Antibody Fv mutations at the interface with a DUF2845 domain-containing protein

The binder covers a patch of strands, loops and helix on its target, a DUF2845 domain-containing protein from Pseudomonadaceae. On this surface, glutamates and serines lie among leucine, proline, tryptophan and tyrosine side chains. All structures and outcomes here are model predictions, and experiments might show otherwise.

Target sequence: MQLTRNAVTLLVTAVLAVINTSAYASMRCSNGIISEGDSTLVVLDKCGEPASSQTIPPVIGANGLPQNNSVTIENWVYGPDNGASRYLKFIDGKLVKIETRR

Starting Fv: VH: EVQLVESGGGLVQPGGSLRLSCAASGFTFSVYRMNWVRQAPGKGLEWVGQIMNKGNGYTTHYAESVKGRFTISRDDSKNSLYLQMNSLKTEDTAVYYCARLGRSERFPAYWGQGTTVTVSS VL: DIVMTQTPLSLSVTPGQPASISCKSSQSLEGELFNPRLNWVLQKPGQSPQRLIYEVSNRDSGVPDRFSGSGSGTDFTLKISRVEAEDVGVYYCMQYLRLYTFGQGTKLEIK

Predicted structure:
């Protein structure tokens, strides 16, 4: 009886710990799960080509180089799927936001 | 280096059938949607249809002019795109291109060299 | 279906002179959060088509800066500031808001 309670406690704790490690936004795709921090290459490999995308390049200064604090922004849209679309925002090739819109 | 190489073109009678193939290399084929575009002699480009990537369920879409007669398929294990053409008409005479049409810098466009289909009596 | 209409259908230009090609869509190509869904494609004589400009105004890699695209809504323009002999071919606009549609093409020739 003592051993079965400890075994159940360990299983519940491990499951809760796994659930709690998903503190940031994630999304299931056909070839795996993507999360904030993933590169565009990882997202492409797991989710495939988006339905729509846009790239906003950095602002270029007079010297032909990007201005300070200027970044490349990419917006990728997946769906609609079951009435919902997923909007992914990348900054300098790194996923920073996943938003679902109906 | 990305390459798209079409094959299977030839001479066929009206009402006949023909199957085109496109061999892809230099990119991860399964993550991209693929298109067929054709060009009749002395004419402009006409989109024929697309097949979506694995992540979008491989769904297909066709131009009205070919709907019901043409079928697009793919085999991701062979990096290959196919066009099955049935009930061919003389107006289907064209060079057929396999293409990634591309929508941005992240998704560059690539076209094959084309394969010629001639439909005549 | 979105219809794409190009004007002119043919241009004959003296080298070094500018050229301008108009493309009009039957529907707005605007999205809420995106640039208009319009690309320009060039087919040089005896070659396969190649993308020239994406999302109205962005040149593909290797495209000279004498090419520029502009426009919004339903009206789009491709300009060549100084035409060169290598620029001959047929220019197509292509919408990709809803599937794909090409314009009729504009043949550019050197006088």
């Amino acid at each position: 009886m003592q051993l079965t309670r400890n075994a159940v406690t360990l299983l519940v704790t491990a499951v809760l710990a796994v659930i709690n490690t998903s503190a940031y936004a994630s999304m299931r795709c056909s070839n795996g799960i993507i999360s904030e921090g993933d590169s565009t290459l990882v997202v492409l490999d797991k989710c495939g080509e988006p339905a729509s995308s846009q790239t906003i390049p950095p602002v270029i200064g007079a010297n032909g180089l990007p201005q300070n604090n200027s970044v490349t922004i990419e917006n990728w849209v997946y769906g609609p799927d079951n009435g919902a679309s997923r909007y992914l925002k990348f900054i300098d090739g790194k996923l920073v936001k996943i938003e679902t819109r109906r | 280096e990305v390459q798209l190489v079409e094959s299977g073109g030839g001479l066929v009678q009206p009402g006949g059938s023909l199957r085109l193939s496109c061999a892809a290399s230099g990119f991860t084929f399964s993550v991209y949607r693929m298109n067929w575009v054709r060009q009749a002699p002395g004419k402009g480009l006409e989109w024929v249809g697309q097949i979506m990537n694995k992540g979008n369920g491989y769904t297909t879409h066709y131009a009205e002019s070919v709907k019901g007669r043409f079928t697009i398929s793919r085999d991701d294990s062979k990096n290959s795109l196919y066009l099955q053409m049935n009930s061919l008409k003389t107006e289907d005479t064209a060079v057929y291109y396999c293409a990634r049409l591309g929508r941005s810098e992240r998704f560059p466009a690539y076209w094959g060299q084309g394969t010629t289909v001639t439909v005549s009596s | 279906d979105i219809v794409m209409t190009q004007t002119p259908l043919s241009l004959s230009v003296t080298p070094g002179q500018p050229a301008s090609i108009s493309c009009k869509s039957s529907q707005s190509l605007e999205g809420e959060l995106f640039n208009p869904r319009l690309n320009w494609v060039l087919q040089k004589p005896g070659q396969s088509p190649q993308r020239l400009i994406y999302e109205v105004s962005n040149r593909d890699s290797g495209v000279p800066d004498r090419f520029s695209g502009s426009g919004s809504g339903t009206d789009f323009t491709l300009k060549i500031s100084r035409v060169e002999a290598e620029d001959v071919g047929v220019y197509y606009c292509m919408q990709y808001l809803r599937l794909y549609t090409f314009g009729q093409g504009t043949k550019l020739e050197i006088k």

Numbering is sequential along each chain. Binder residues are marked heavy or light, and unmarked residues belong to the target. Each variant is made from the running best, initially the starting Fv, and compared with it.

With heavy Val31 to Ile and light Arg37 to Lys applied, predicted binding is roughly maintained. In CDR-H1, isoleucine keeps valine's packing against target Leu44 and Gly48 and its backbone hydrogen bond with Glu49. In CDR-L1, lysine bonds to target Ser52, whereas arginine bonds to the Ser53 backbone. Both exchanges are conservative, and neither is kept.

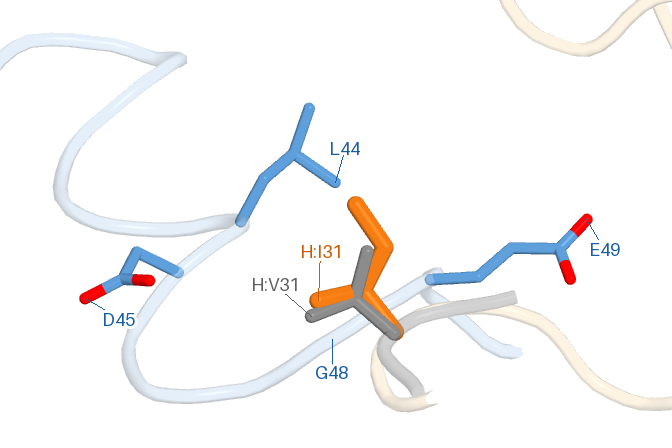
Heavy Val31 to Ile, with the old side chain gray, the new one orange, and target Leu44, Asp45, Gly48 and Glu49 blue. Dashes in these pictures mark polar contacts in a single prediction; the text counts only contacts that most of the models share.

The next variant tries heavy Arg103 to Leu, and modelled binding rises. This CDR-H3 position trades a hydrogen bond to the target Ala51 backbone for packing against Glu49 and Pro50, whose nonpolar ring plausibly suits leucine. Light Glu32 also gains a hydrogen bond to target Tyr87, and light Leu33 meets target Ser53. This variant becomes the running best.

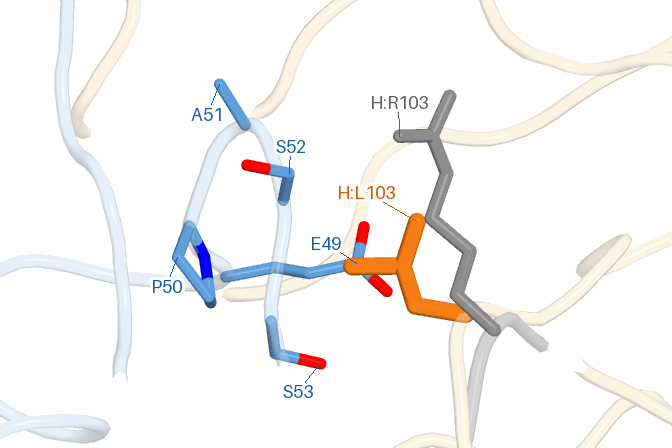
Heavy Arg103 to Leu beside target Glu49 through Ser53.

With heavy Leu103 to Gln and heavy Arg106 to Ser in place, the binder is predicted to roughly match the running best. Glutamine replaces leucine's packing with hydrogen bonds to target Glu49 and the Pro50 and Ser53 backbones, and rests against Ser52. Serine gives up arginine's contacts with target Thr40 and Trp76, and its Glu74 salt bridge becomes a hydrogen bond. Gains may offset losses, and the pair is not retained.

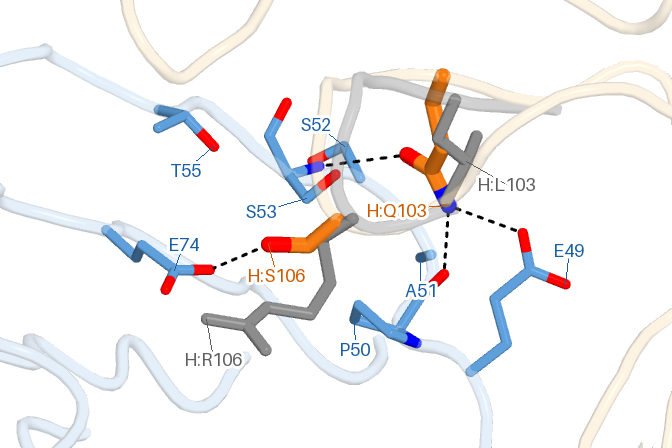
Heavy Leu103 to Gln and heavy Arg106 to Ser, with target Glu49 through Ser53, Thr55 and Glu74.

The heavy Arg106 to Asn variant shows reduced binding in the model. Asparagine, like serine, offers only a hydrogen bond to target Glu74, and heavy Phe107 loses contact with target Ser53. A short, neutral side chain apparently cannot replace arginine's charge and its reach to Thr40 and Trp76. Arginine stays.

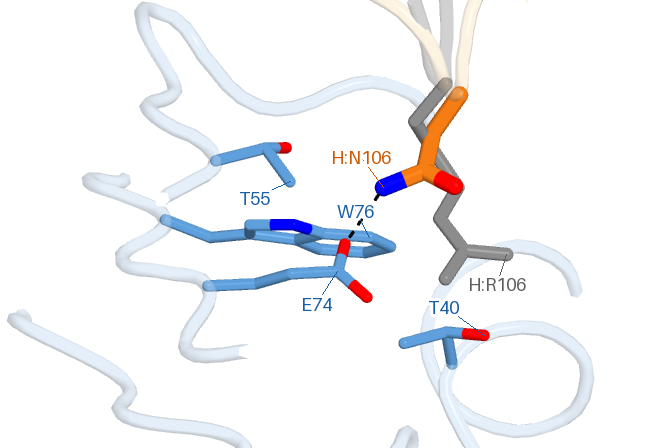
Heavy Arg106 to Asn among target Thr40, Thr55, Glu74 and Trp76.

With light Asn35 to Leu applied, binding is expected to stay about the same. Either side chain at this CDR-L1 position lies against target Gln54, which suggests that the contact depends little on polarity. The running best is unchanged.

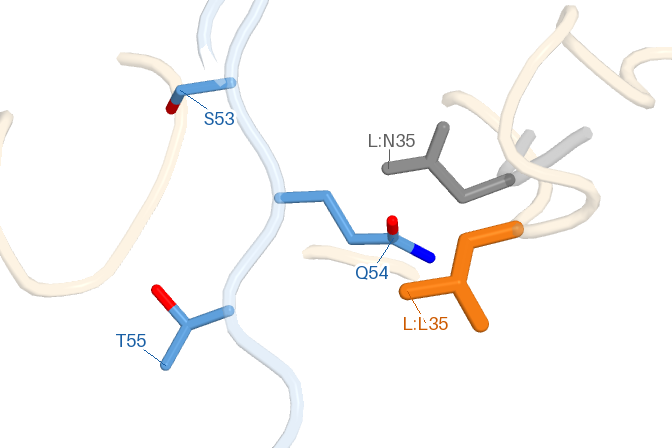
Light Asn35 to Leu near target Ser53, Gln54 and Thr55.

When heavy Phe107 to Ser and light Glu32 to Gly are tried, computed binding drops sharply. The model cannot place this binder reliably, so its new contacts are unknown. In the running best, the CDR-H3 phenylalanine sits against target Glu49, Pro50, Ser53 and Trp76, while the glutamate touches and hydrogen-bonds to Tyr87. Losing the ring is a plausible cause, though the two mutations are not separated. Both are discarded.

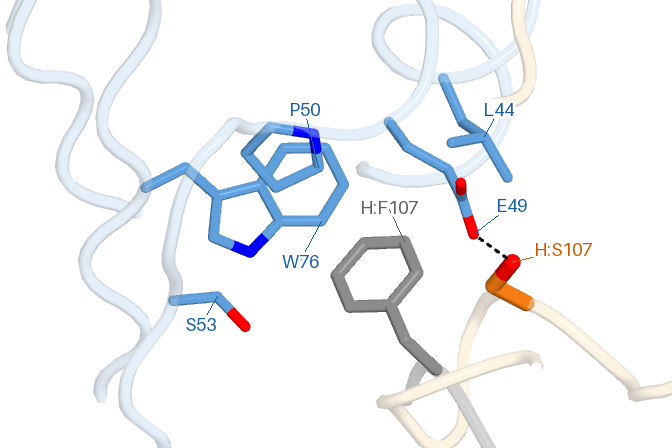
Heavy Phe107 to Ser, with target Leu44, Glu49, Pro50, Ser53 and Trp76.

With heavy Val31 to Thr and heavy Ser104 to Pro in place, the binder is predicted to underperform the running best. Threonine preserves the backbone bond with target Glu49 but leans on Gly48 instead of Leu44. Proline, which has no hydroxyl, forfeits the CDR-H3 serine's hydrogen bond to target Ser53 and finds no lasting contact. The binder shifts, heavy Phe107 parts from target Pro50 and Ser53, and light Glu32 loses its bond to Tyr87. Neither mutation is kept.

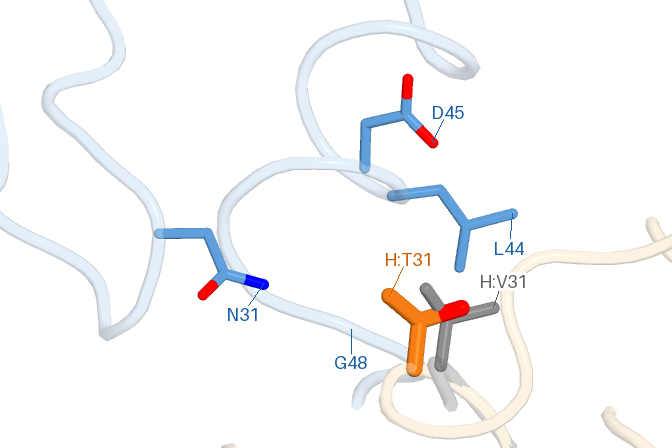
Heavy Val31 to Thr near target Asn31, Leu44, Asp45 and Gly48.

The variant combining heavy Leu103 to Ile and heavy Phe107 to Asp shows greatly reduced predicted binding. No dependable arrangement of the complex emerges. Both original residues cover target Glu49 and Pro50, and aspartate would remove the aromatic surface while bringing a negative charge near that glutamate. This seems more disruptive than exchanging leucine for its isomer, although the pair cannot establish it. The running best stands.

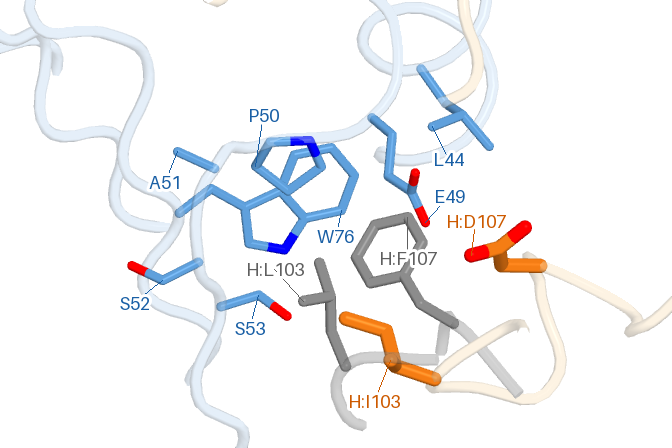
Heavy Phe107 to Asp and heavy Leu103 to Ile, with target Leu44, Glu49 through Ser53, and Trp76.

With light Leu33 to Tyr and light Arg37 to Phe applied, binding is expected to weaken. The leucine contacts target Ser53, Gln54, Asn75 and Val77, with a backbone hydrogen bond to Gln54, whereas tyrosine retains only Asn75. Phenylalanine settles against target Ser52, which arginine merely grazes. New links from light Glu32 to target Arg101 and from light Asn35 to Gln54 apparently fail to compensate, and the pair is dropped.

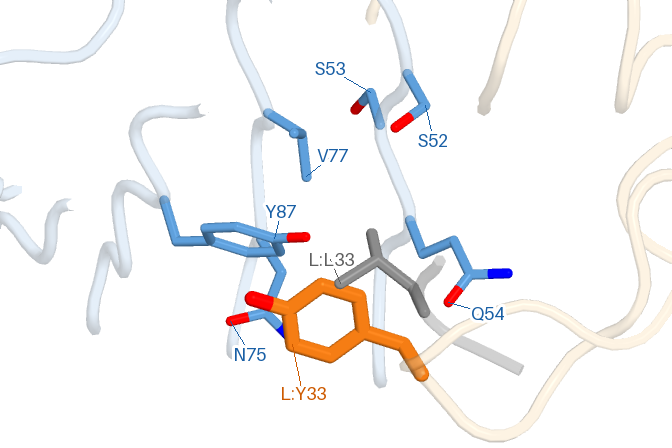
Light Leu33 to Tyr beside target Ser52, Ser53, Gln54, Asn75, Val77 and Tyr87.

Heavy Ser104 to Asp is tried next, and modelled binding falls. The hydrogen bond to target Ser53 disappears with no stable replacement. As the binder shifts, heavy Arg106 leaves target Thr40 and light Glu32 no longer rests on Tyr87. This single mutation suggests that the small hydroxyl side chain helps position the loop. Serine is retained.

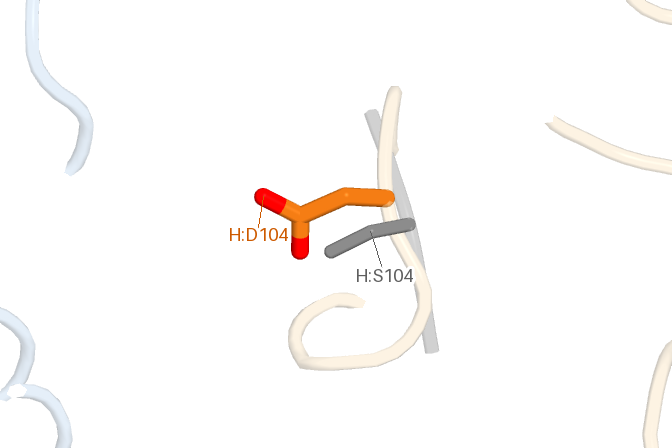
Heavy Ser104 to Asp, with the old binder overlaid on the new pose and no target residue near enough to draw.

With heavy Arg33 to Asn and light Arg98 to Lys in place, the binder outperforms the running best in the prediction. In CDR-H1, asparagine keeps the backbone hydrogen bond to target Glu49 but gives up arginine's salt bridge and packing there, and its bond to the Pro50 backbone. Neither CDR-L3 side chain engages the target consistently. Heavy Asn53 now meets target Gly48 and light Glu55 meets Gln54, so the benefit may be indirect, but the contacts do not clearly explain it. Both mutations are carried forward.

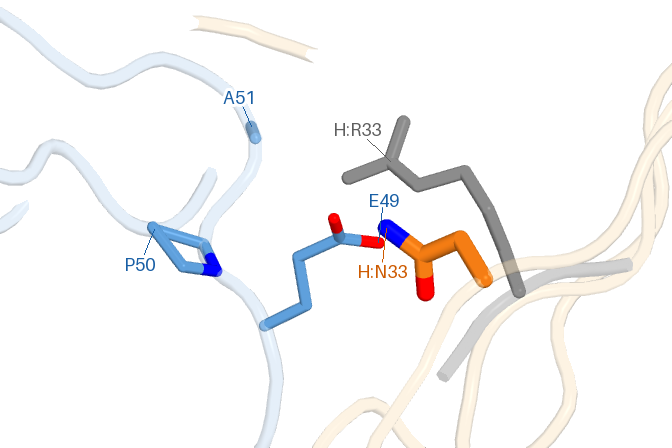
Heavy Arg33 to Asn beside target Glu49, Pro50 and Ala51.

The variant with heavy Asn33 to Ser and heavy Ser104 to Thr shows much weaker computed binding. The CDR-H1 backbone bond to target Glu49 survives, but threonine loses the bond to Ser53 and only brushes Thr55. Heavy Asn53 and heavy Arg106 also lose packing, while heavy Val31 and light Arg37 gain contacts. The result fits a preference for serine at heavy 104, although either mutation could contribute. Neither is adopted.

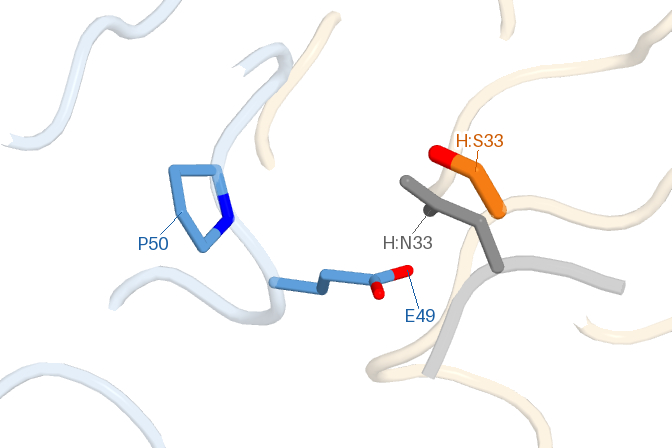
Heavy Asn33 to Ser beside target Glu49 and Pro50.

With heavy Leu103 to Arg applied, predicted binding is greatly reduced. Leucine by now lies along the whole target stretch from Glu49 to Ser53, while the restored arginine touches only Ser52. The long, charged side chain seems to fit this stretch poorly, despite the nearby glutamate. Leucine stays.

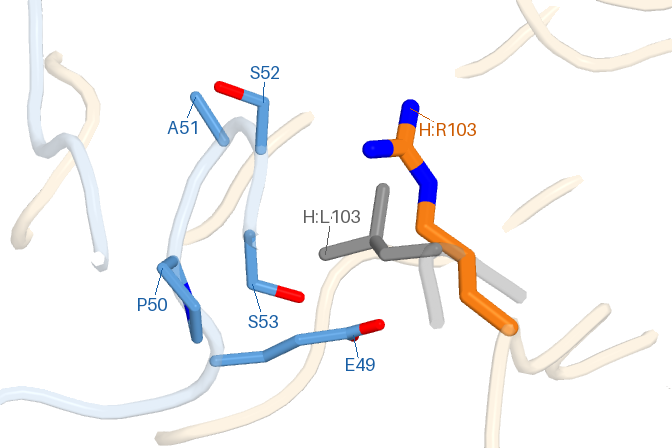
Heavy Leu103 to Arg along target Glu49 through Ser53.

When heavy Asn53 to Ser is tried, binding rises according to the model. In CDR-H2, asparagine lies against target Gly48 and bonds to the Glu49 backbone, whereas serine only skims this segment. However, heavy Asn56 gains a hydrogen bond to the target Cys47 backbone, and the heavy Gly57 backbone gains one to Ser30. The smaller residue may let its neighbours settle closer, outweighing some packing lost by heavy Leu103 and heavy Arg106. The mutation is kept.

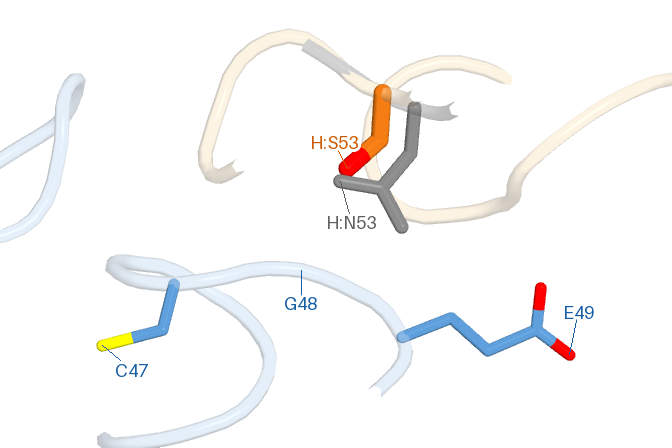
Heavy Asn53 to Ser near target Cys47, Gly48 and Glu49.

With heavy Leu103 to Ile and light Arg37 to Lys in place, the binder is predicted to outperform the running best. Isoleucine keeps target Pro50 and Ser52 but releases Ala51 and Ser53, and lysine preserves arginine's hydrogen bond to Ser52. Light Glu32 exchanges its salt bridge with target Arg101 for contact with Val77 and a backbone bond to Tyr87, and light Leu33 reaches Ser52. Heavy Arg106 loses its bond to target Thr40. Better seating of CDR-L1 may explain the gain, which cannot be assigned to either mutation alone. Both are carried forward.

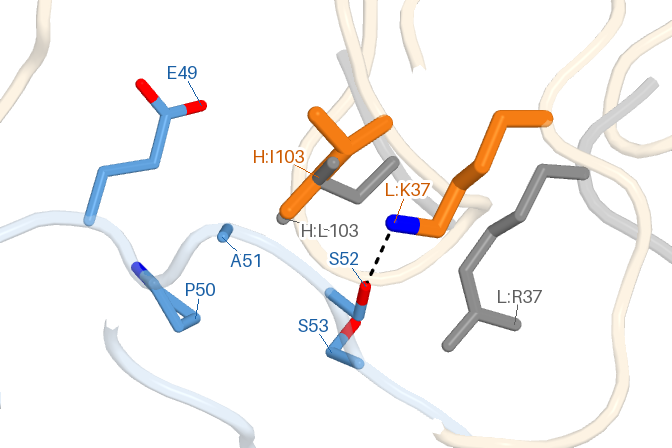
Heavy Leu103 to Ile and light Arg37 to Lys, with target Glu49 through Ser53.

The heavy Ser53 to Asp variant shows sharply reduced binding in the model. Where serine lightly touches target Cys47, Gly48 and Glu49, aspartate forms a salt bridge with Lys46, and the binder sits differently. A negative charge near Glu49 may disfavor the earlier arrangement. Serine remains.

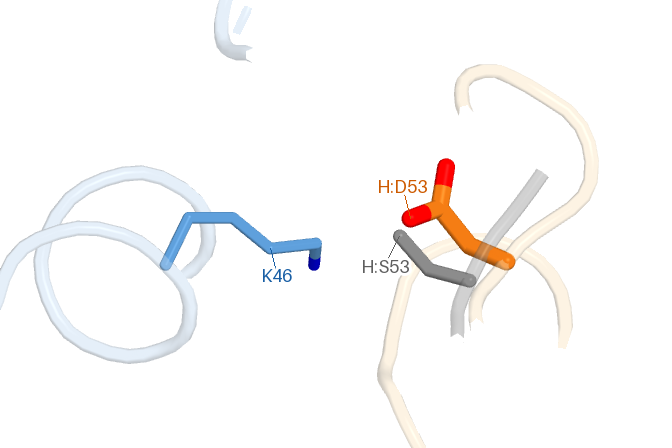
Heavy Ser53 to Asp with target Lys46, the old binder overlaid on the new pose.

The best design overall carries heavy Arg33 to Asn, Asn53 to Ser and Arg103 to Ile, together with light Arg37 to Lys and Arg98 to Lys. It is predicted to bind far better than the starting Fv, and its interface is modelled with confidence.

Final Fv: VH: EVQLVESGGGLVQPGGSLRLSCAASGFTFSVYNMNWVRQAPGKGLEWVGQIMSKGNGYTTHYAESVKGRFTISRDDSKNSLYLQMNSLKTEDTAVYYCARLGISERFPAYWGQGTTVTVSS VL: DIVMTQTPLSLSVTPGQPASISCKSSQSLEGELFNPKLNWVLQKPGQSPQRLIYEVSNRDSGVPDRFSGSGSGTDFTLKISRVEAEDVGVYYCMQYLKLYTFGQGTKLEIK

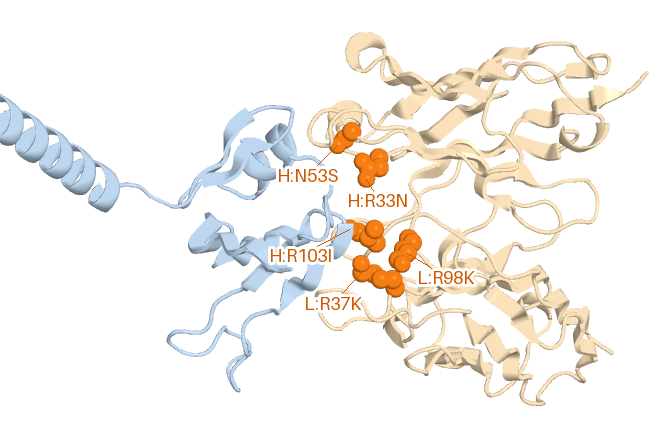
The final complex, with the target pale blue, the binder pale orange and side chains that differ from the start as orange spheres.

The predictions favor a binder that covers target Glu49 through Ser53 with CDR-H3. That means aromatic heavy Phe107 against target Leu44, Pro50 and Trp76, an uncharged residue such as isoleucine or leucine at heavy 103, and heavy Ser104 bonding to target Ser53. Heavy Arg106 pairs with target Glu74, although serine there is tolerated alongside heavy Gln103.

Around this core, the favored design binds target Glu49 through the backbones of heavy Val31 and heavy Asn33, and keeps heavy 53 small and neutral while CDR-H2 bonds to target Ser30 and Cys47. Light Glu32 and aliphatic light Leu33 cover target Val77 and Tyr87, and light Lys37 bonds to Ser52. Single mutations argue against arginine at heavy 103, aspartate at heavy 53 or 104, and asparagine at heavy 106. Paired mutations caution, less directly, against removing the heavy Phe107 ring, making other replacements of heavy Ser104, or placing aromatics at both light 33 and 37.